The target is a bacterial autorepressor, a transcription factor of the SdpR family. Its binding site is largely helical and rich in leucine, combining a stretch near the N-terminus with a later helix.

Target sequence: MNTLFKALNDPTRRQMLDLLRGGDLTAGEIADRFAMTKPSISHHLDLLRQAGLVESTRQGQFIYYSLNTSVLDELLGWLLSLGQPGLSRPGLSESAQSPSETVVQTPKNHEED

The starting design, a 91-residue minibinder with three helices: SLEERTERAFIRLLRRAIRQFLRNVREEKRRRGPDVIFSREDVAELFIRAMRQILEAMRREGEDPRILRTLAGIVEALAMLLREKARRAAQ

Computed backbone of the complex, before any changes:
């Protein structure tokens, strides 16, 4: 989580992520788009890679960077389970109630803060 | 530091957004029926809405404008990533 915040705290890195939605790019191509030097772009890309937000792949003589969304995979799966309580598992969400297989009607999603 | 305060504010935003997300889920079930099956896209959109709702609440509560600017950018980057992940998972 600290790594994710630090990666996203910089507006340039957020713009790089948006640029990569359109396809994979080399560091040189990214540098051209931002009017920055390749070492500066490489530093930003390394921070994004450490956070799991981009991947690098060698294709021939070049290294291509692509958007990686796997870091949010666990978050999205967690949100999905919260929105569909019929998939409850003991111990995953620290549910206040035990799972029940007895005479259970369609449970209402009752939440209070 | 400003960065440290911003990080703490971001963690607080996420925690509040989870609670708001659950409220948004309940409202959506009332509209669409309790047996609705949420897609990954539905869940992503409900959480994005929750984060934006909390960001606006923090603005009304008087949060430092510099922190709000950064958090707004982070929330929009997360929204983009969540939408991209949900789209790929639907394939």
């Amino acid at each position: 989580m600290n790594t994710l915040f630090k990666a996203l705290n910089d507006p340039t890195r957020r713009q790089m992520l948006d640029l990569l939605r359109g396809g994979d790019l080399t560091a040189g191509e990214i540098a051209d788009r931002f009017a920055m030097t390749k070492p500066s772009i490489s530093h930003h890309l390394d921070l994004l890679r450490q956070a799991g937000l981009v991947e690098s792949t060698r294709q021939g003589q070049f290294i291509y960077y692509s958007l990686n969304t796997s870091v949010l995979d666990e978050l999205l799966g967690w949100l999905l389970s919260l929105g569909q309580p019929g998939l409850s598992r003991p111990g995953l969400s620290e549910s206040a109630q035990s799972p029940s297989e007895t005479v259970v009607q369609t449970p209402k999603n009752h939440e209070e803060d | 530091s400003l960065e440290e305060r911003t990080e703490r504010a971001f963690i607080r935003l996420l925690r509040r957004a989870i609670r708001q997300f659950l409220r948004n889920v309940r409202e959506e079930k009332r509209r669409r029926g309790p047996d609705v099956i949420f897609s990954r896209e539905d869940v992503a959109e409900l959480f994005i809405r929750a984060m934006r709702q909390i960001l606006e609440a923090m603005r009304r509560e008087g949060e430092d404008p510099r922190i709000l600017r950064t958090l707004a950018g982070i929330v929009e980057a997360l929204a983009m990533l969540l939408r991209e992940k949900a789209r790929r998972a639907a394939q």

All structures and binding outcomes here are computed predictions, not laboratory measurements. Each candidate makes swaps in the binder and is compared with the incumbent, the best design so far.

## Candidate 1

Q: Binder L22 rests on target L82, and binder L81 on target L72. What do L22K and L81V do to binding strength?

A: Predicted strength decreases, so the starting design stays. K22 still meets target L82, and V81 touches target L53 and L72. A charge beside leucine or a shorter side chain at 81 could be responsible.

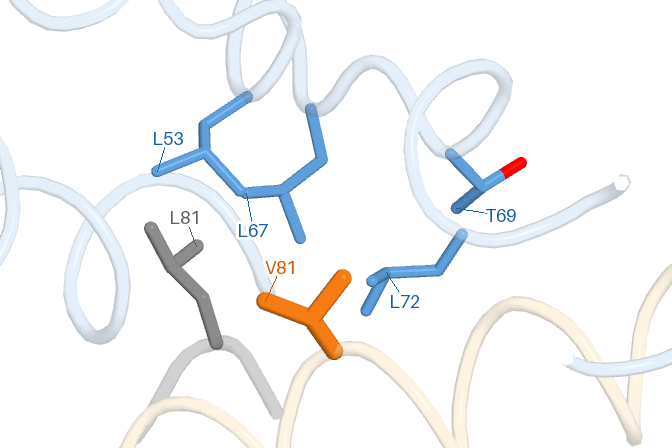
L81V near target L53, L67, T69 and L72, with the old side chain gray, the new one orange and target residues blue. These views use one predicted model apiece and draw its polar contacts as dashes; the description keeps to bonds found in a majority of the models.

## Candidate 2

Q: Binder A44 grazes target L76, while binder M80 lies against target L17 and R21. Which way does binding move with A44I and M80F?

A: Neither way, in the prediction, and the incumbent stays. I44 settles against target L76 and F80 adds target D18. The binder moves, however, and its K29 loses a hydrogen bond, so gains and losses may cancel.

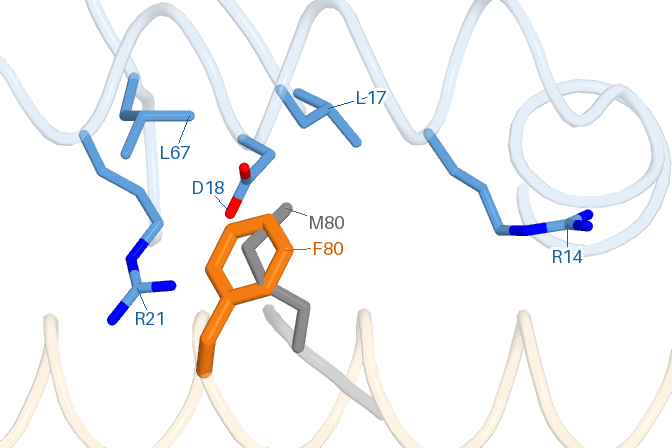
M80F beside target L17, D18 and R21.

## Candidate 3

Q: Binder R19 has no lasting partner, and binder I74 nestles among target F5, L8 and N9. Do R19H and I74E give the target a stronger partner?

A: No, a far weaker one is predicted, and both are dropped. H19 remains unengaged, while E74 keeps the same neighbors. Burying a carboxylate against phenylalanine and leucine is the likely cost.

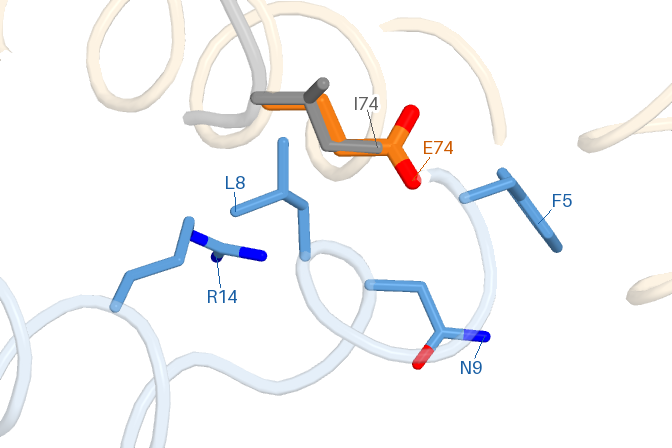
I74E among target F5, L8 and N9.

## Candidate 4

Q: Binder L81 and L82 both lean on target L72. Is the version with L81A and L82I a better binder?

A: No, it is modelled as poorer and is set aside. A81 only skims target T69 and L72, and I82 meets target L76 instead. Both candidates that shorten position 81 lose ground, suggesting that bulk helps there, though neither isolates that swap.

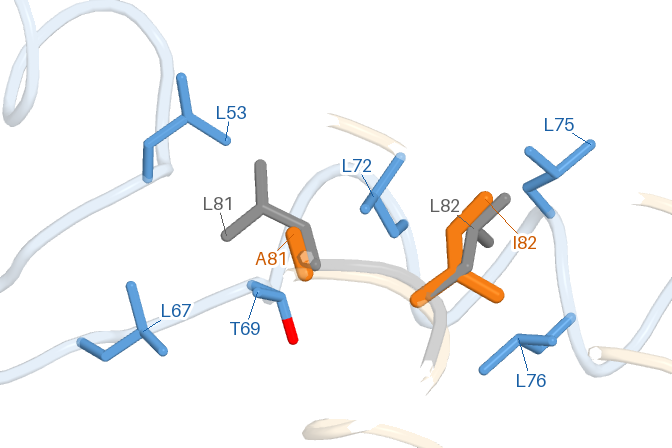
L81A and L82I near target T69, L72 and L76.

## Candidate 5

Q: Binder L22 contacts target L82, and binder R26 holds nothing consistently. Does binding get worse or better with L22W and R26K?

A: Most likely neither, by the prediction, so the incumbent stands. W22 just brushes target G83 and K26 stays free. As the binder resettles, its K29 loses a hydrogen bond and its R88 gains one to the backbone of target L67, perhaps an even trade.

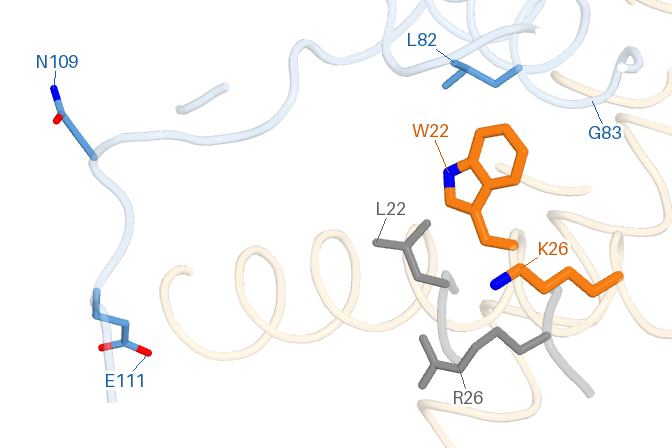
L22W and R26K with target L82 and G83.

## Candidate 6

Q: Binder D35, in the loop, lacks a regular partner, and binder R40 lies along target L76. Are D35L and R40W neutral for binding?

A: Yes, they are predicted to be neutral, and neither is kept. L35 finds no partner, while W40 spreads over target L76, G77 and L80. Binder L81 lets go of target L72, which may offset the wider coverage.

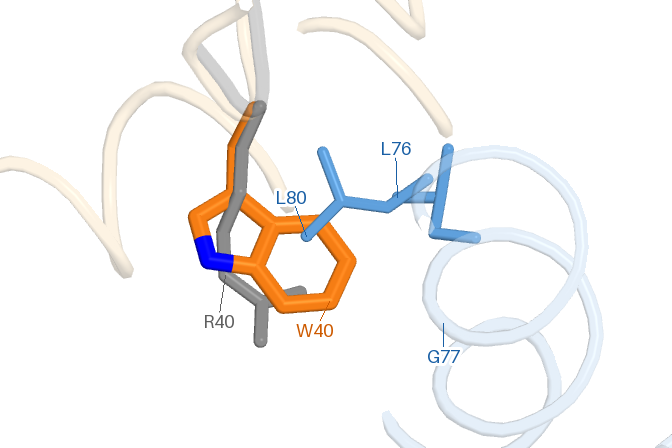
R40W against target L76, G77 and L80.

## Candidate 7

Q: Binder L78 sits against target L8, and binder A86 grazes target L76. How do L78R and A86V affect binding strength?

A: Predicted strength increases, and this becomes the incumbent. R78 meets target L4, while V86 has no stable contact. Binder E3 and E7 now reach target M1, and E3 hydrogen-bonds to target N9. Better seating at the target's N-terminus may explain the gain, but neither swap can take sole credit.

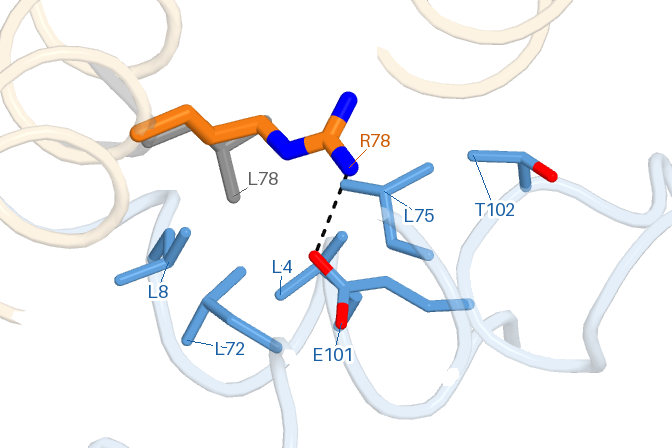
L78R with target L4, L8 and E101.

## Candidate 8

Q: Binder E7 touches target M1 and F5 and hydrogen-bonds to the backbone of target N2. Binder F21 covers target L79. In which direction do E7M and F21L take binding?

A: Sharply downward, in the prediction, so both are discarded. M7 keeps only target F5, and L21 hardly reaches target L79. The binder shifts, and its E3 loses target M1 and N9. Losing a polar anchor and shrinking an aromatic contact could both contribute.

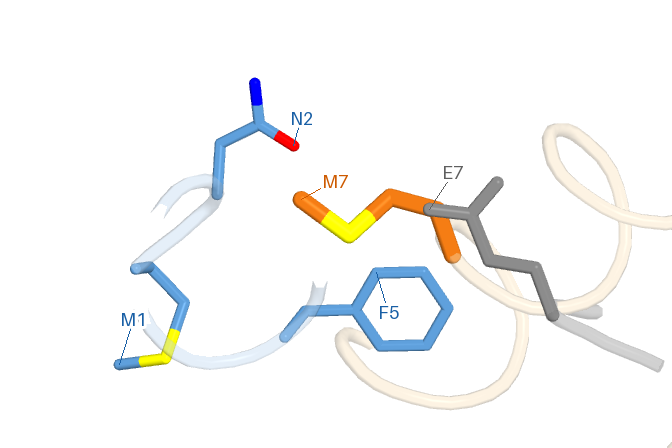
E7M beside target M1, N2 and F5.

## Candidate 9

Q: Binder R16 has no settled contact, while binder K85 touches target T69 and L72 and forms a salt bridge with target D73. Do R16H and K85A make a stronger partner?

A: Yes, a stronger one is predicted, and both swaps join the incumbent. H16 stays unengaged, A85 keeps only target T69, and binder M80 gains target D18. The contacts do not readily explain the gain. Exposed salt bridges are often worth little, and alanine favors helices, which may help.

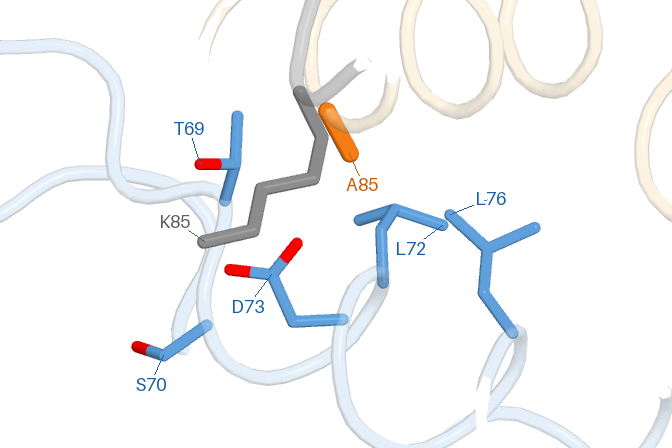
K85A near target T69, L72 and D73.

## Candidate 10

Q: Binder K29 hydrogen-bonds to the backbone of target G83, and binder R88 to that of target L67. Do K29F and R88P make a better binder?

A: No, a much poorer one is computed, and the incumbent stays. The binder docks differently, with F29 on target F5, K6 and N9 and P88 out of contact. Earlier candidates lose the K29 bond harmlessly, so proline distorting the third helix, or phenylalanine favoring another patch, seems a likelier cause.

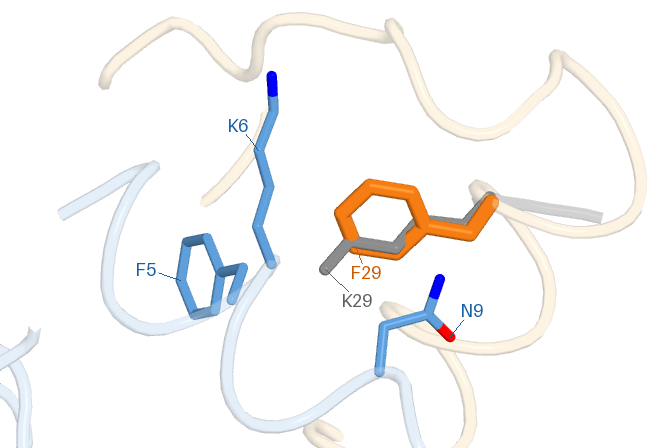
K29F with target F5, K6 and N9, the old binder laid onto the new pose.

## Candidate 11

Q: Binder R15 brushes target E112. Binder F38 rests on target Q84 and hydrogen-bonds to it through its own backbone. Is binding worse or better with R15N and F38H?

A: Most likely neither, as modelled, and the pair is not kept. N15 has no lasting partner, and H38 only skims target L80 and Q84. These contacts seem to contribute little.

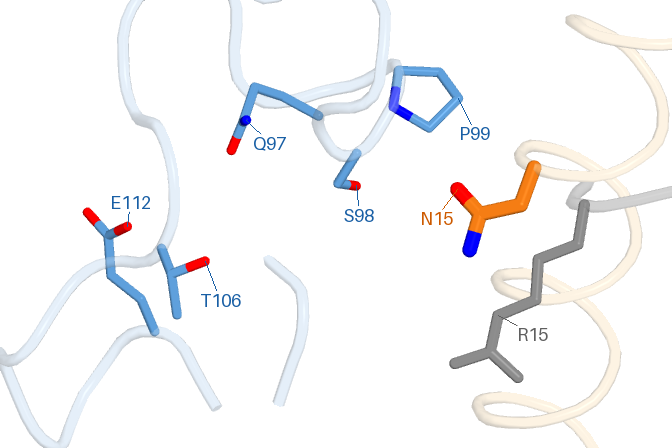
R15N near target T106 and E112.

## Candidate 12

Q: Binder E7 contacts target M1, N2 and F5, with its hydrogen bond to N2, and binder R40 lies along target L76. Are E7R and R40N neutral?

A: No, they are predicted to be very detrimental and are dropped. R7 retains only target F5, and N40 scarcely reaches target L76 and L80. The binder moves, again breaking its E3 bond to target N9. Neither methionine nor arginine can accept a backbone hydrogen bond as glutamate does, which points to position 7, though both come with a second swap.

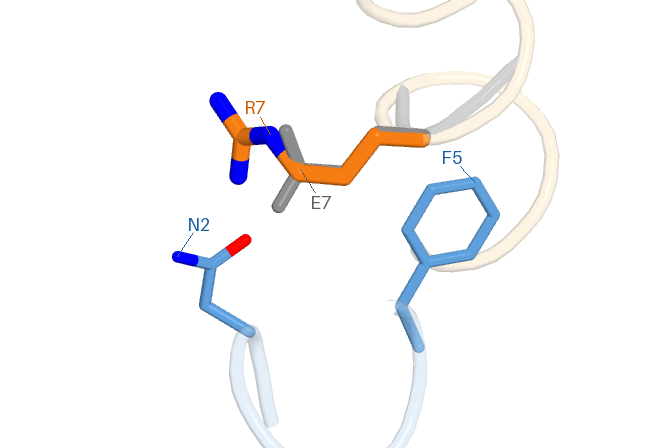
E7R with target N2 and F5, the old binder laid onto the new pose.

## Candidate 13

Q: Binder I11 has no regular partner, and binder L14 touches target V104. What is the impact of I11M and L14I?

A: Predicted strength is essentially unaffected, so the incumbent remains. M11 reaches target N2, while I14 only grazes target T102. Both partners lie in loops, which may accommodate such conservative swaps easily.

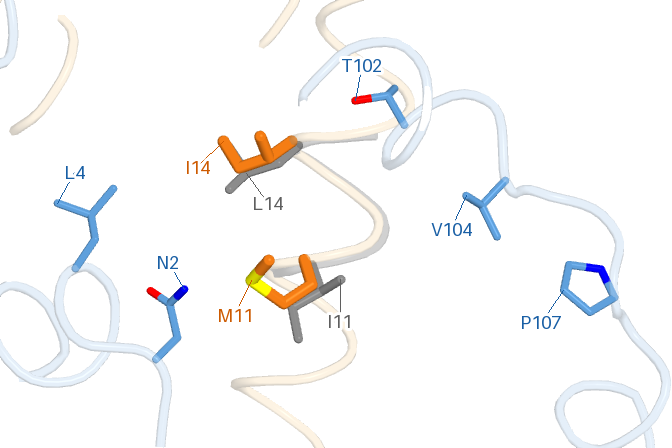
I11M and L14I near target N2, T102 and V104.

## Candidate 14

Q: Binder L22 meets target L82, and binder F38 holds target Q84. Which way do L22M and F38W move binding?

A: No real movement is predicted, and neither is kept. M22 adds target L87 and P90, while W38 preserves the contact and backbone hydrogen bond with target Q84. The added contacts may be too peripheral to matter.

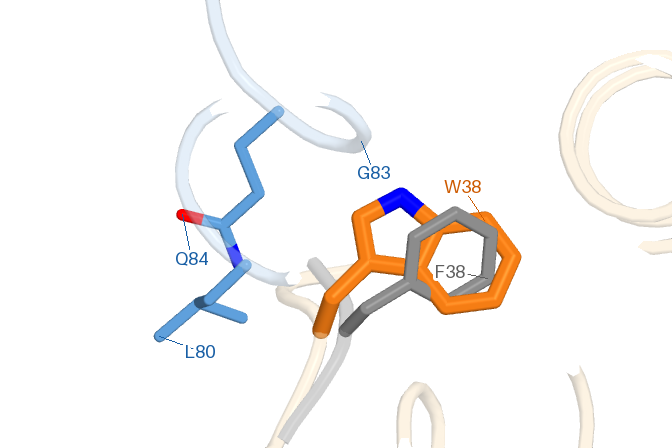
F38W beside target L80, G83 and Q84.

## Candidate 15

Q: Binder A44 grazes target L76. Binder R78 now lies against target L8 and forms a salt bridge with target E101. Do A44G and R78N give a stronger partner?

A: No, an equivalent one is expected, and the incumbent holds. G44 still skims target L76, and N78 lightly touches target L4, L8 and L72. The salt bridge appears dispensable, so the gain in candidate 7 probably does not depend on arginine itself.

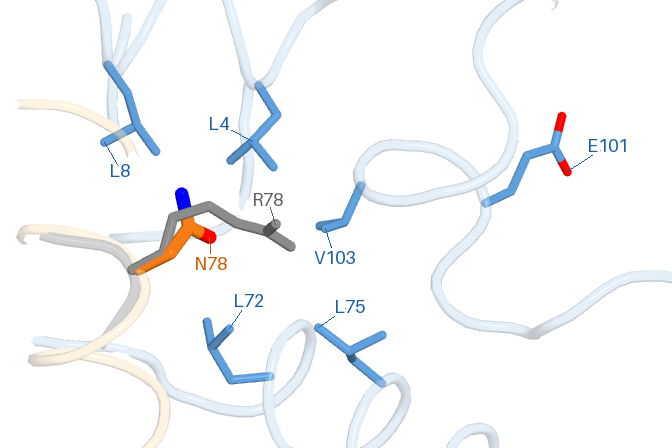
R78N with target L4, L8, L72 and E101.

## Candidate 16

Q: Binder F10 covers target L4 and F5, while binder I11 is unengaged. Is the version with F10Y and I11L a better binder?

A: No, the two are predicted to be on par, and the incumbent stays. Y10 keeps target F5 but not L4, and L11 brushes target N2. Retaining an aromatic ring against F5 is probably enough.

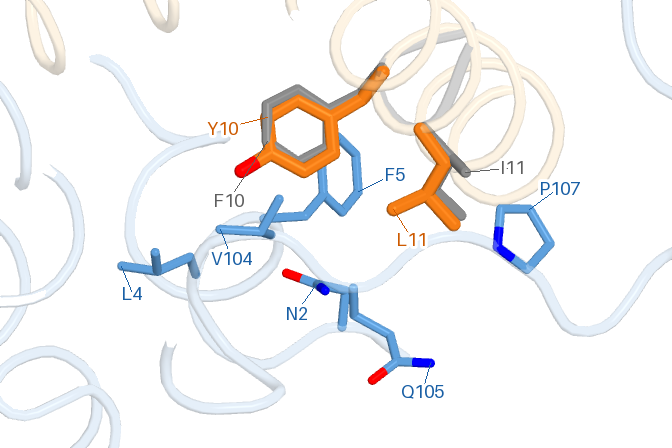
F10Y and I11L near target N2, L4 and F5.

## What this target wants

The best design is candidate 9, carrying R16H, L78R, K85A and A86V. It is predicted to bind far better than the start, with a confidently modelled interface.

Final sequence: SLEERTERAFIRLLRHAIRQFLRNVREEKRRRGPDVIFSREDVAELFIRAMRQILEAMRREGEDPRILRTLAGIVEARAMLLREAVRRAAQ

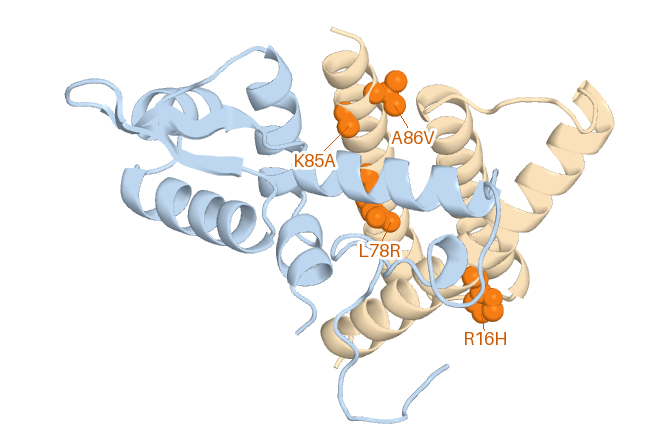
The final complex, with the target pale blue, the binder pale orange and side chains that differ from the start as orange spheres.

At the target's N-terminus, the predictions favor glutamates at binder positions 3 and 7 for hydrogen bonds to target N9 and N2, an aromatic ring at 10, and a hydrophobic residue at 74 against target F5 and L8. Along the later helix, they favor keeping binder F21, V43 and F47 on target L79, and binder L81 and L82 on target L72, although V43 and F47 are never varied.

Binder position 78 accepts arginine or asparagine, and alanine serves at 85 without a salt bridge. Positions 11, 14, 38 and 44 appear tolerant, and extra contacts alone promise no gain.

Because every swap comes paired, the warnings are inferences. The predictions argue against a charge at binder position 74, replacing E7, shrinking F21 or L81, and combining phenylalanine at 29 with proline at 88.